Nanobody designs against General stress protein 26

The target is General stress protein 26 from Bacteroidota.

Target sequence: MSTKNLYNKEAIDKLKELVEDARFCMMSTILSGQTPLLARPMTVQEVDDEGTLWFFSSKDGDQEYKVNTNSDMQLFFSNTDKQEYLSIYGKATIHTDKETIEKHWSKMADGWFDGKNDPNITVIAIHPEDIKYWETKHGKWMSSALLLYSALTGDDEVNPGISGKLKI

Starting nanobody, numbered sequentially along the chain: DVQLVESGGGVVQPGGSLRLSCVASGYIEGINGMGWYRQAPGKEREKVAHITSRGTTNYADSAKGRFTISRDESKNTVYLQMNSLRPEDTAAYYCRALDIELSMSYWGQGTLVTVSS

Computed backbone of the complex, before any changes:
Amino acid sequence: MSTKNLYNKEAIDKLKELVEDARFCMMSTILSGQTPLLARPMTVQEVDDEGTLWFFSSKDGDQEYKVNTNSDMQLFFSNTDKQEYLSIYGKATIHTDKETIEKHWSKMADGWFDGKNDPNITVIAIHPEDIKYWETKHGKWMSSALLLYSALTGDDEVNPGISGKLKI
Amino acid sequence: DVQLVESGGGVVQPGGSLRLSCVASGYIEGINGMGWYRQAPGKEREKVAHITSRGTTNYADSAKGRFTISRDESKNTVYLQMNSLRPEDTAAYYCRALDIELSMSYWGQGTLVTVSS
């Protein structure tokens, strides 16, 4: 596994790529002394140009997972088809104002009950503080070909995997 | 996955009443709200009413005062009581469930309501 750290715009671009490929994550609060951690699946709506991840949630959702301002959060993304993974630690903020909801609103084919004016909709922003990623060097097809080549030739120097930090 | 099954549709005379039911099954713990939509022939599907997991209700203008949405204590069944029915209420009625955090919505197969003499 090769190590490649990315910084600033390149880190944000990689983050956007990996999040878009996975679309879903497991999101958990990090609370001292909590065993087991309580996690739930969430769909990311957007990664902005500052590297902030935006989610929709409900005021009336699972209250054990309800996010407070300044809550420590852990996110895990995986895309096993592309062999891409993310581990994100960050701080959550909750937004209930119409302006923020409207700014990050994505249209759905069928819409939500009252759309962007639904009083039960909140927006969660995750501000990353530590990001680790894993991917393949050459994409799934090329990595499979390189592994086959290594097996046939006995060349164990083939290493299709990359991991590192995304520093924003 | 969530499955929704509607029942209670039928044929009634103007001024009559019907009670629709929608039973949800599967992963219902993530459902933030449920509601009723309708689609008349040749028209777009429109919201009739919804109820959130906290019990907050909302009605389309065409339904206010005549229709009542409610749910059972288990929160897996939602009802639409339709009173003072009019011919323009004739439509296929669809149950919908929404999981906001997963950005998923689920639809039932529909139940037909016909209001005619």

All structures and changes in binding described here are computed, not measured.

Assuming the binder acquires L to R at position 102 and S to K at position 103, the complex is predicted to be more stable. In CDR3, R102 keeps the backbone hydrogen bond to target T43 and the contact with P41, but gives up F24 and M42. K103 still hydrogen bonds to target Q45, and its longer chain reaches W112. CDR2 also picks up target D118 and N120, so the gain has no single clear source. This design becomes the running best.

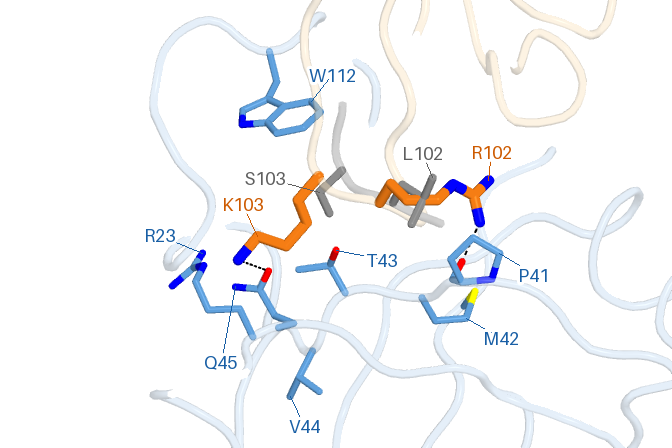
L102R and S103K near target P41, T43, Q45 and W112, with old side chains gray, new ones orange and target residues blue. In every panel, a dashed line is a polar contact in that particular model; the text counts only contacts that most of the models share.

With I to L at position 100, E to P at 101, R to L at 102 and K to G at 103, predicted binding goes down sharply. The design cannot be placed reliably on the target. In the running best, I100 sits against hydrophobic target residues F56, W105, M108 and I121, while E101 forms a salt bridge with R40 and pairs its backbone with T43. Proline lacks both the charge and the backbone NH, a plausible cause among these swaps.

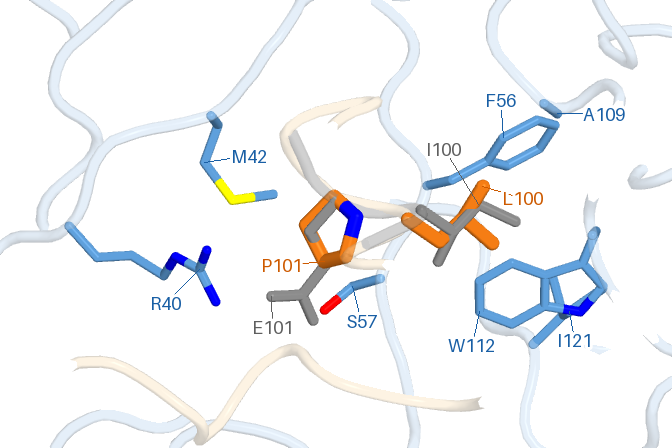
I100L and E101P near target R40, M42, F56 and I121.

Swapping G to S at position 35 and D to H at position 99 seems not to matter for predicted binding. The old residues only graze target F113 and W112, respectively, and the new ones make no lasting contact, so little appears to be at stake. The running best is unchanged.

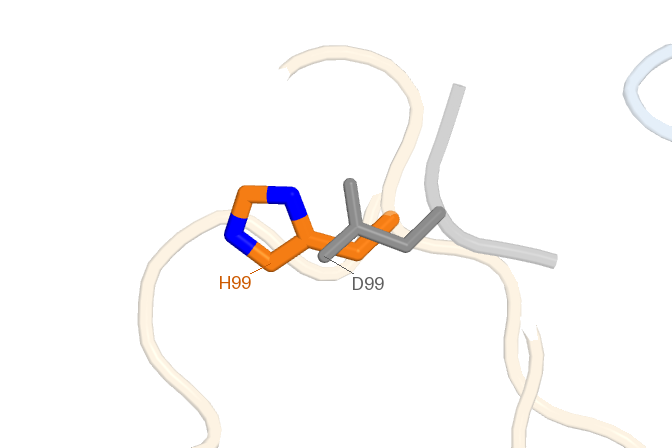
D99H, with no target residue close enough to be drawn.

What Y to F at position 27, D to Q at 99, I to L at 100 and E to D at 101 do to predicted binding is weaken it. No dependable binding mode emerges. Binder Y27 and D99 are marginal to the interface, which points to the other swaps: leucine branches differently from isoleucine, and the shorter aspartate may struggle to reach target R40.

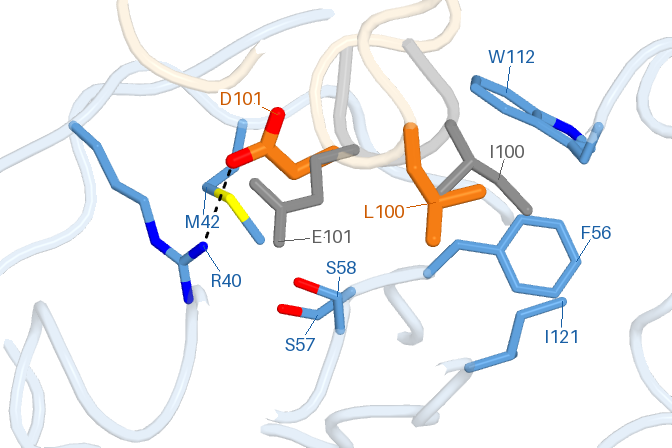
I100L and E101D near target R40, F56, S57 and I121.

If the binder takes E to S at position 29, N to D at 32, T to Y at 52 and L to R at 98, the modelled complex is more stable. R98 trades leucine's contact with target F113 for a salt bridge with D118, a likely contributor. Y52 in CDR2 rests against D118, as threonine did. In CDR1, D32 settles against target S58 despite the like charge of nearby D118, and S29 stays clear of the target. All of these swaps enter the running best.

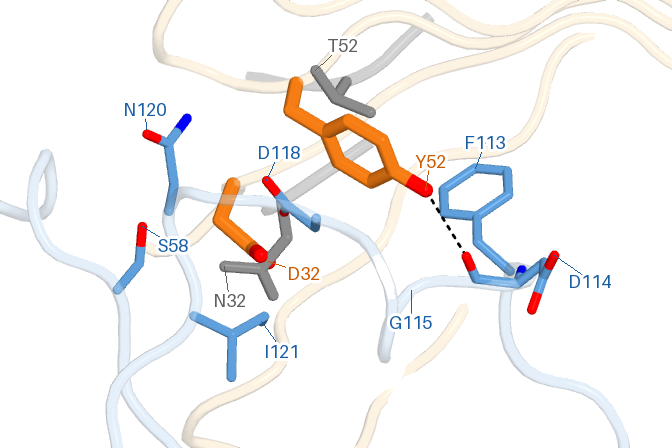
T52Y and N32D near target S58, F113, D118 and N120.

With S to K at position 29 and E to D at position 101, expected binding falls steeply. The binder's placement becomes uncertain. Position 29 has no steady contact to lose, whereas E101 engages target R40, M42, T43 and S57. Aspartate keeps the charge, so side-chain length probably matters here too.

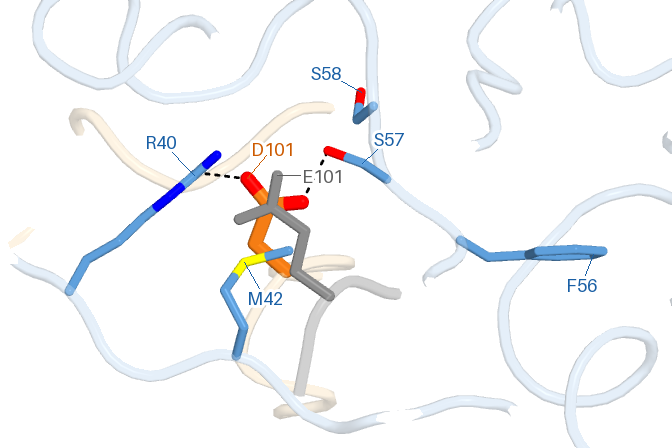
E101D near target R40, M42 and S57.

Swapping T to M at position 56 and R to M at position 98 seems to hurt predicted binding badly. The design finds no trustworthy fit. Methionine cannot keep R98's salt bridge to target D118, and it is longer than T56, which lies against target P119. Earlier designs manage with leucine at 98, so lost charge may be only part of the explanation.

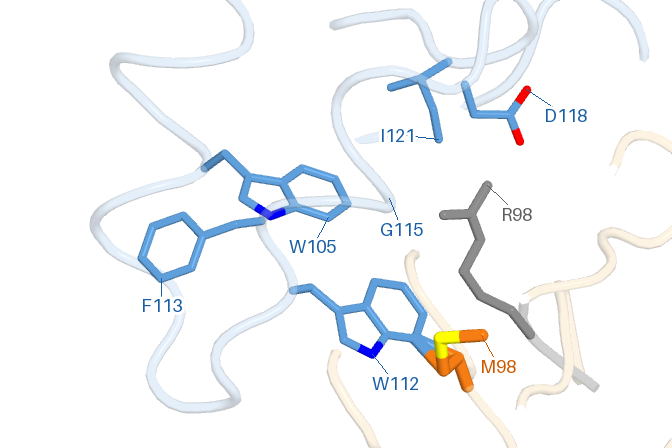
R98M near target W112, F113 and D118.

The combined effect of G to H at position 33, S to G at 53, R to F at 98 and I to T at 100 is to weaken predicted binding greatly. Where the binder sits is unclear. Binder G33 and S53 have little contact beforehand, but F98 removes the charge facing target D118, and T100 offers less hydrophobic surface to F56 and I121. Either could be costly.

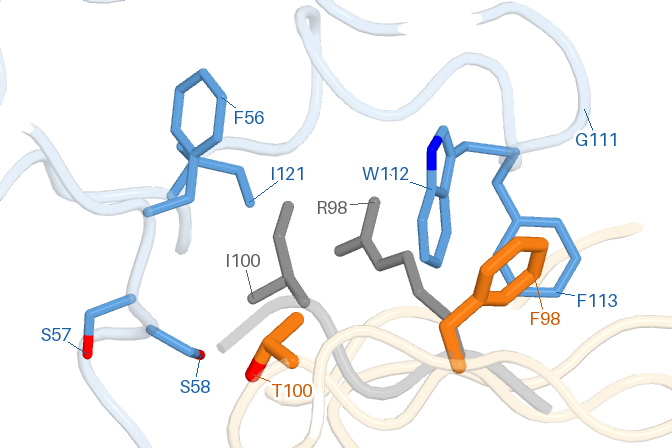
R98F and I100T, overlaid on the earlier pose, near target F56, W112, F113 and I121.

Given D to M at position 32 and I to R at position 100, the complex is expected to be far less stable. No convincing arrangement is found. Arginine would put a long, charged chain where I100 meets target F56, W105 and I121, a likely mismatch. Replacing D32 beside target S58 may add to the loss.

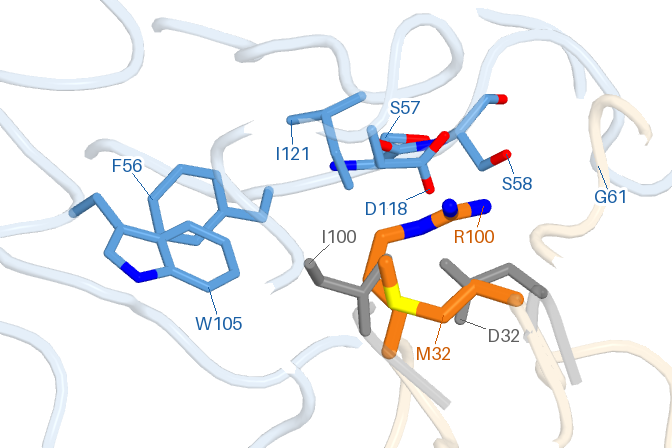
D32M and I100R, overlaid on the earlier pose, near target F56, S58, W105 and I121.

With R to I at position 54 and K to S at position 103, computed binding goes up. I54 loses arginine's salt bridge with target D60 but lies against D60, P119 and N120. Nearby, binder S53 gains hydrogen bonds to D60 and N120, and Y52 reaches P119, suggesting that CDR2 fits more closely. S103, the starting residue, holds target T43 and Q45 just as lysine does. Both swaps join the running best.

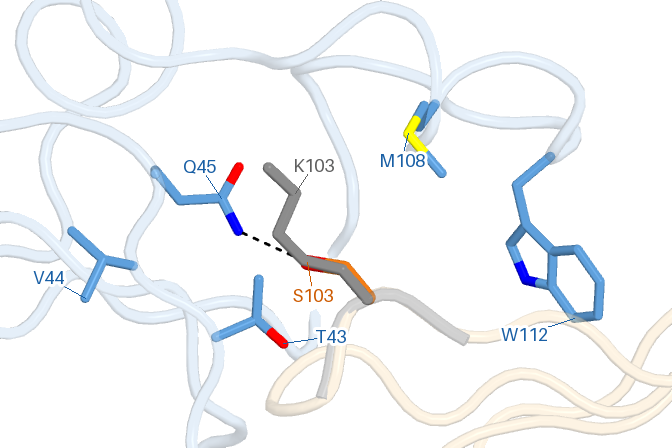
K103S near target T43, Q45 and W112.

Swapping H to V at position 50, S to N at 53, T to F at 56 and S to D at 103 appears to hurt predicted binding severely. The modelled placement is unreliable. Each swap disturbs a working contact: binder H50 with target F113, S53 with D60 and N120, T56 with P119, and S103 with Q45. Their effects cannot be separated.

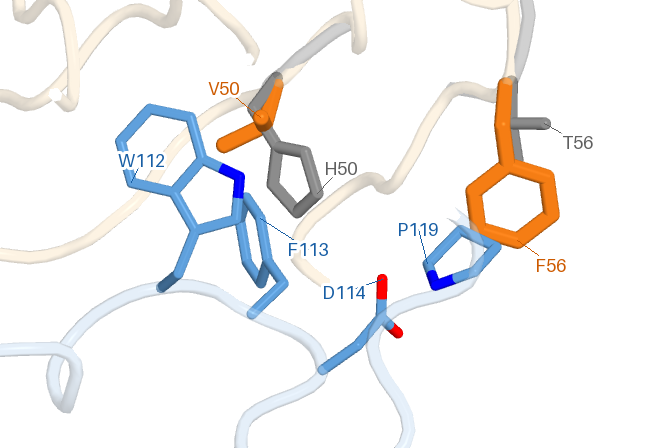
H50V and T56F, overlaid on the earlier pose, near target F113, D114 and P119.

What D to N at position 32, H to T at 50, S to R at 53 and S to A at 103 do to computed binding is weaken it greatly. N32 only brushes target S58, T50 loses F113, and R53 drops serine's hydrogen bonds to D60 and N120. A103 still touches target T43 but has no hydroxyl for Q45. Binder Y52 and T56 also lose target P119, suggesting that CDR2 loosens as a whole.

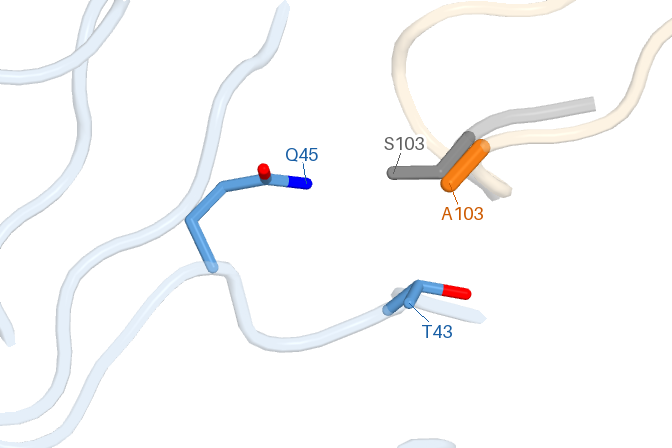
S103A near target T43 and Q45.

Assuming the binder acquires D to Q at position 32 and E to Q at position 101, the predicted complex is much less stable. It has no well-defined arrangement. Glutamine matches the length of E101 but cannot form its salt bridge with target R40, which suggests the charge matters. The swap of D32, beside target S58, may share the blame.

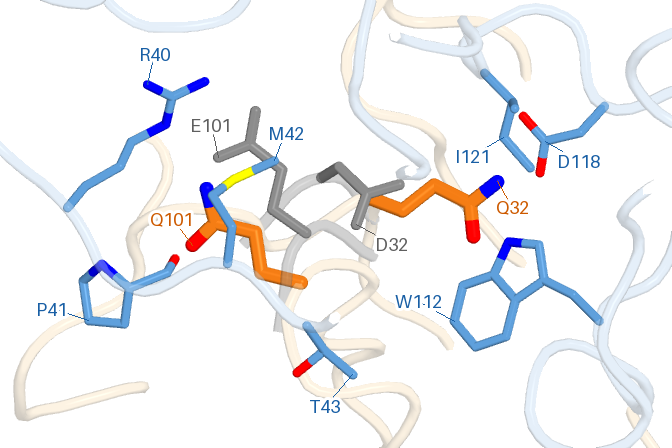
D32Q and E101Q, overlaid on the earlier pose, near target R40, M42, T43 and D118.

With G to A at position 33 and D to I at position 99, predicted binding rises. Alanine's methyl group meets the ring of target F113, where glycine has no steady contact. Position 99 stays off the target, so any effect there is probably indirect. Binder D32 gains a backbone hydrogen bond to target N120, R98 reaches I121 and I100 reaches M108, while R96 and R98 leave W112. This design is the new running best.

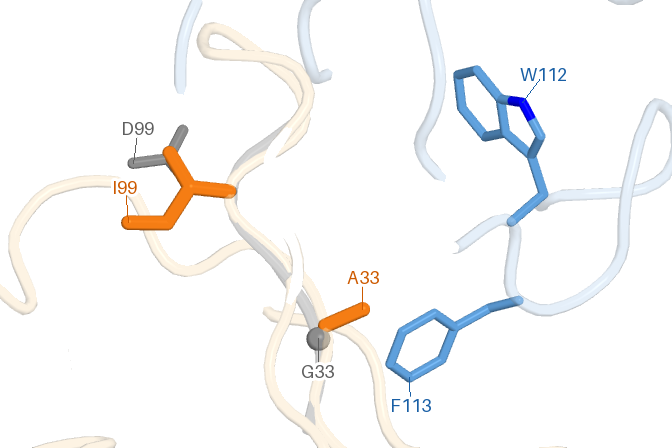
G33A and D99I near target W112 and F113.

Swapping I to L at position 100 and E to N at position 101 looks very harmful to predicted binding. The binder cannot be positioned with confidence. Asparagine has neither the reach nor the charge that E101 brings to target R40, and leucine may fit less well between target F56, M108 and I121.

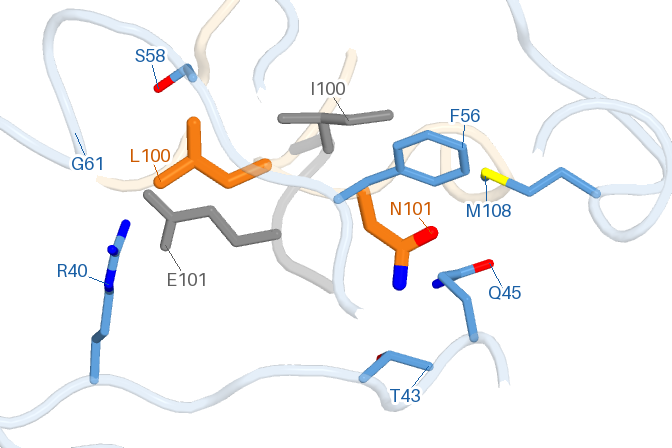
I100L and E101N, overlaid on the earlier pose, near target R40, T43, F56 and M108.

The effect of Y to D at position 52 and I to S at position 100 is to weaken expected binding markedly. No credible fit results. In the running best, Y52 spans target F113, D118, P119 and N120 and hydrogen bonds to D114 and D118. Aspartate would remove the ring and set a negative charge beside those acids, while S100 would probably leave the hydrophobic patch around target F56 underfilled.

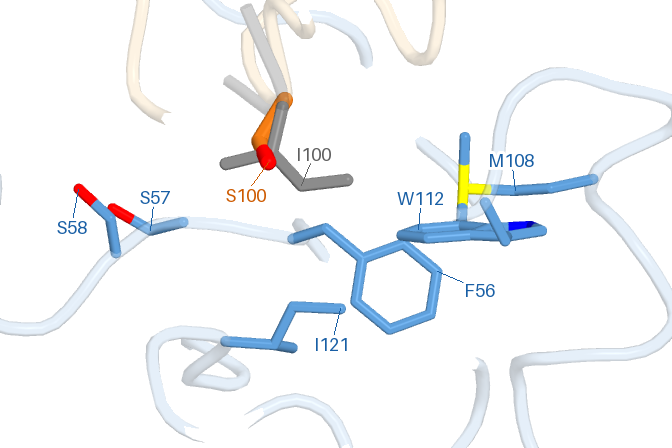
I100S, overlaid on the earlier pose, near target F56, M108 and I121.

The best design overall is the one that adds A33 and I99, and it also carries S29, D32, Y52, I54, R98 and R102. It is predicted to bind far better than the start, with a confidently modelled interface.

Final sequence: DVQLVESGGGVVQPGGSLRLSCVASGYISGIDAMGWYRQAPGKEREKVAHIYSIGTTNYADSAKGRFTISRDESKNTVYLQMNSLRPEDTAAYYCRARIIERSMSYWGQGTLVTVSS

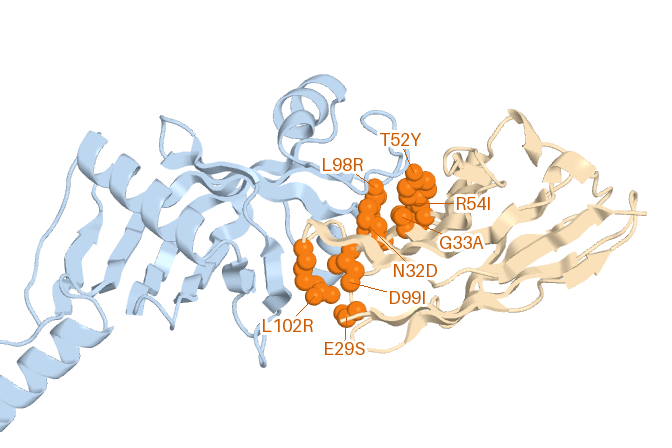
The final complex, with the target pale blue, the binder pale orange and side chains that differ from the start as orange spheres.

Against this target, the predictions favor a CDR3 with isoleucine at 100 for the hydrophobic patch of target F56, M108 and I121, and glutamate at 101 to reach target R40. The binder's backbone at 101 and 102 pairs with target T43. Position 103 suits a hydrogen bond donor for target Q45, either serine or lysine, and arginine at 98 complements target D118.

In CDR1 and CDR2, the predictions favor A33, H50 and Y52 around target F113, a small polar S53 for target D60 and N120, and I54 and T56 against target P119. Framework K47 supplies a salt bridge to target D114.

The main thing to avoid is replacing binder I100 or E101, since every design that does so fares worse in the predictions, even with similar side chains. Removing R98, making Y52 acidic or changing H50 and S53 also looks risky. Swaps always come in groups here, so these preferences for individual residues remain inferences.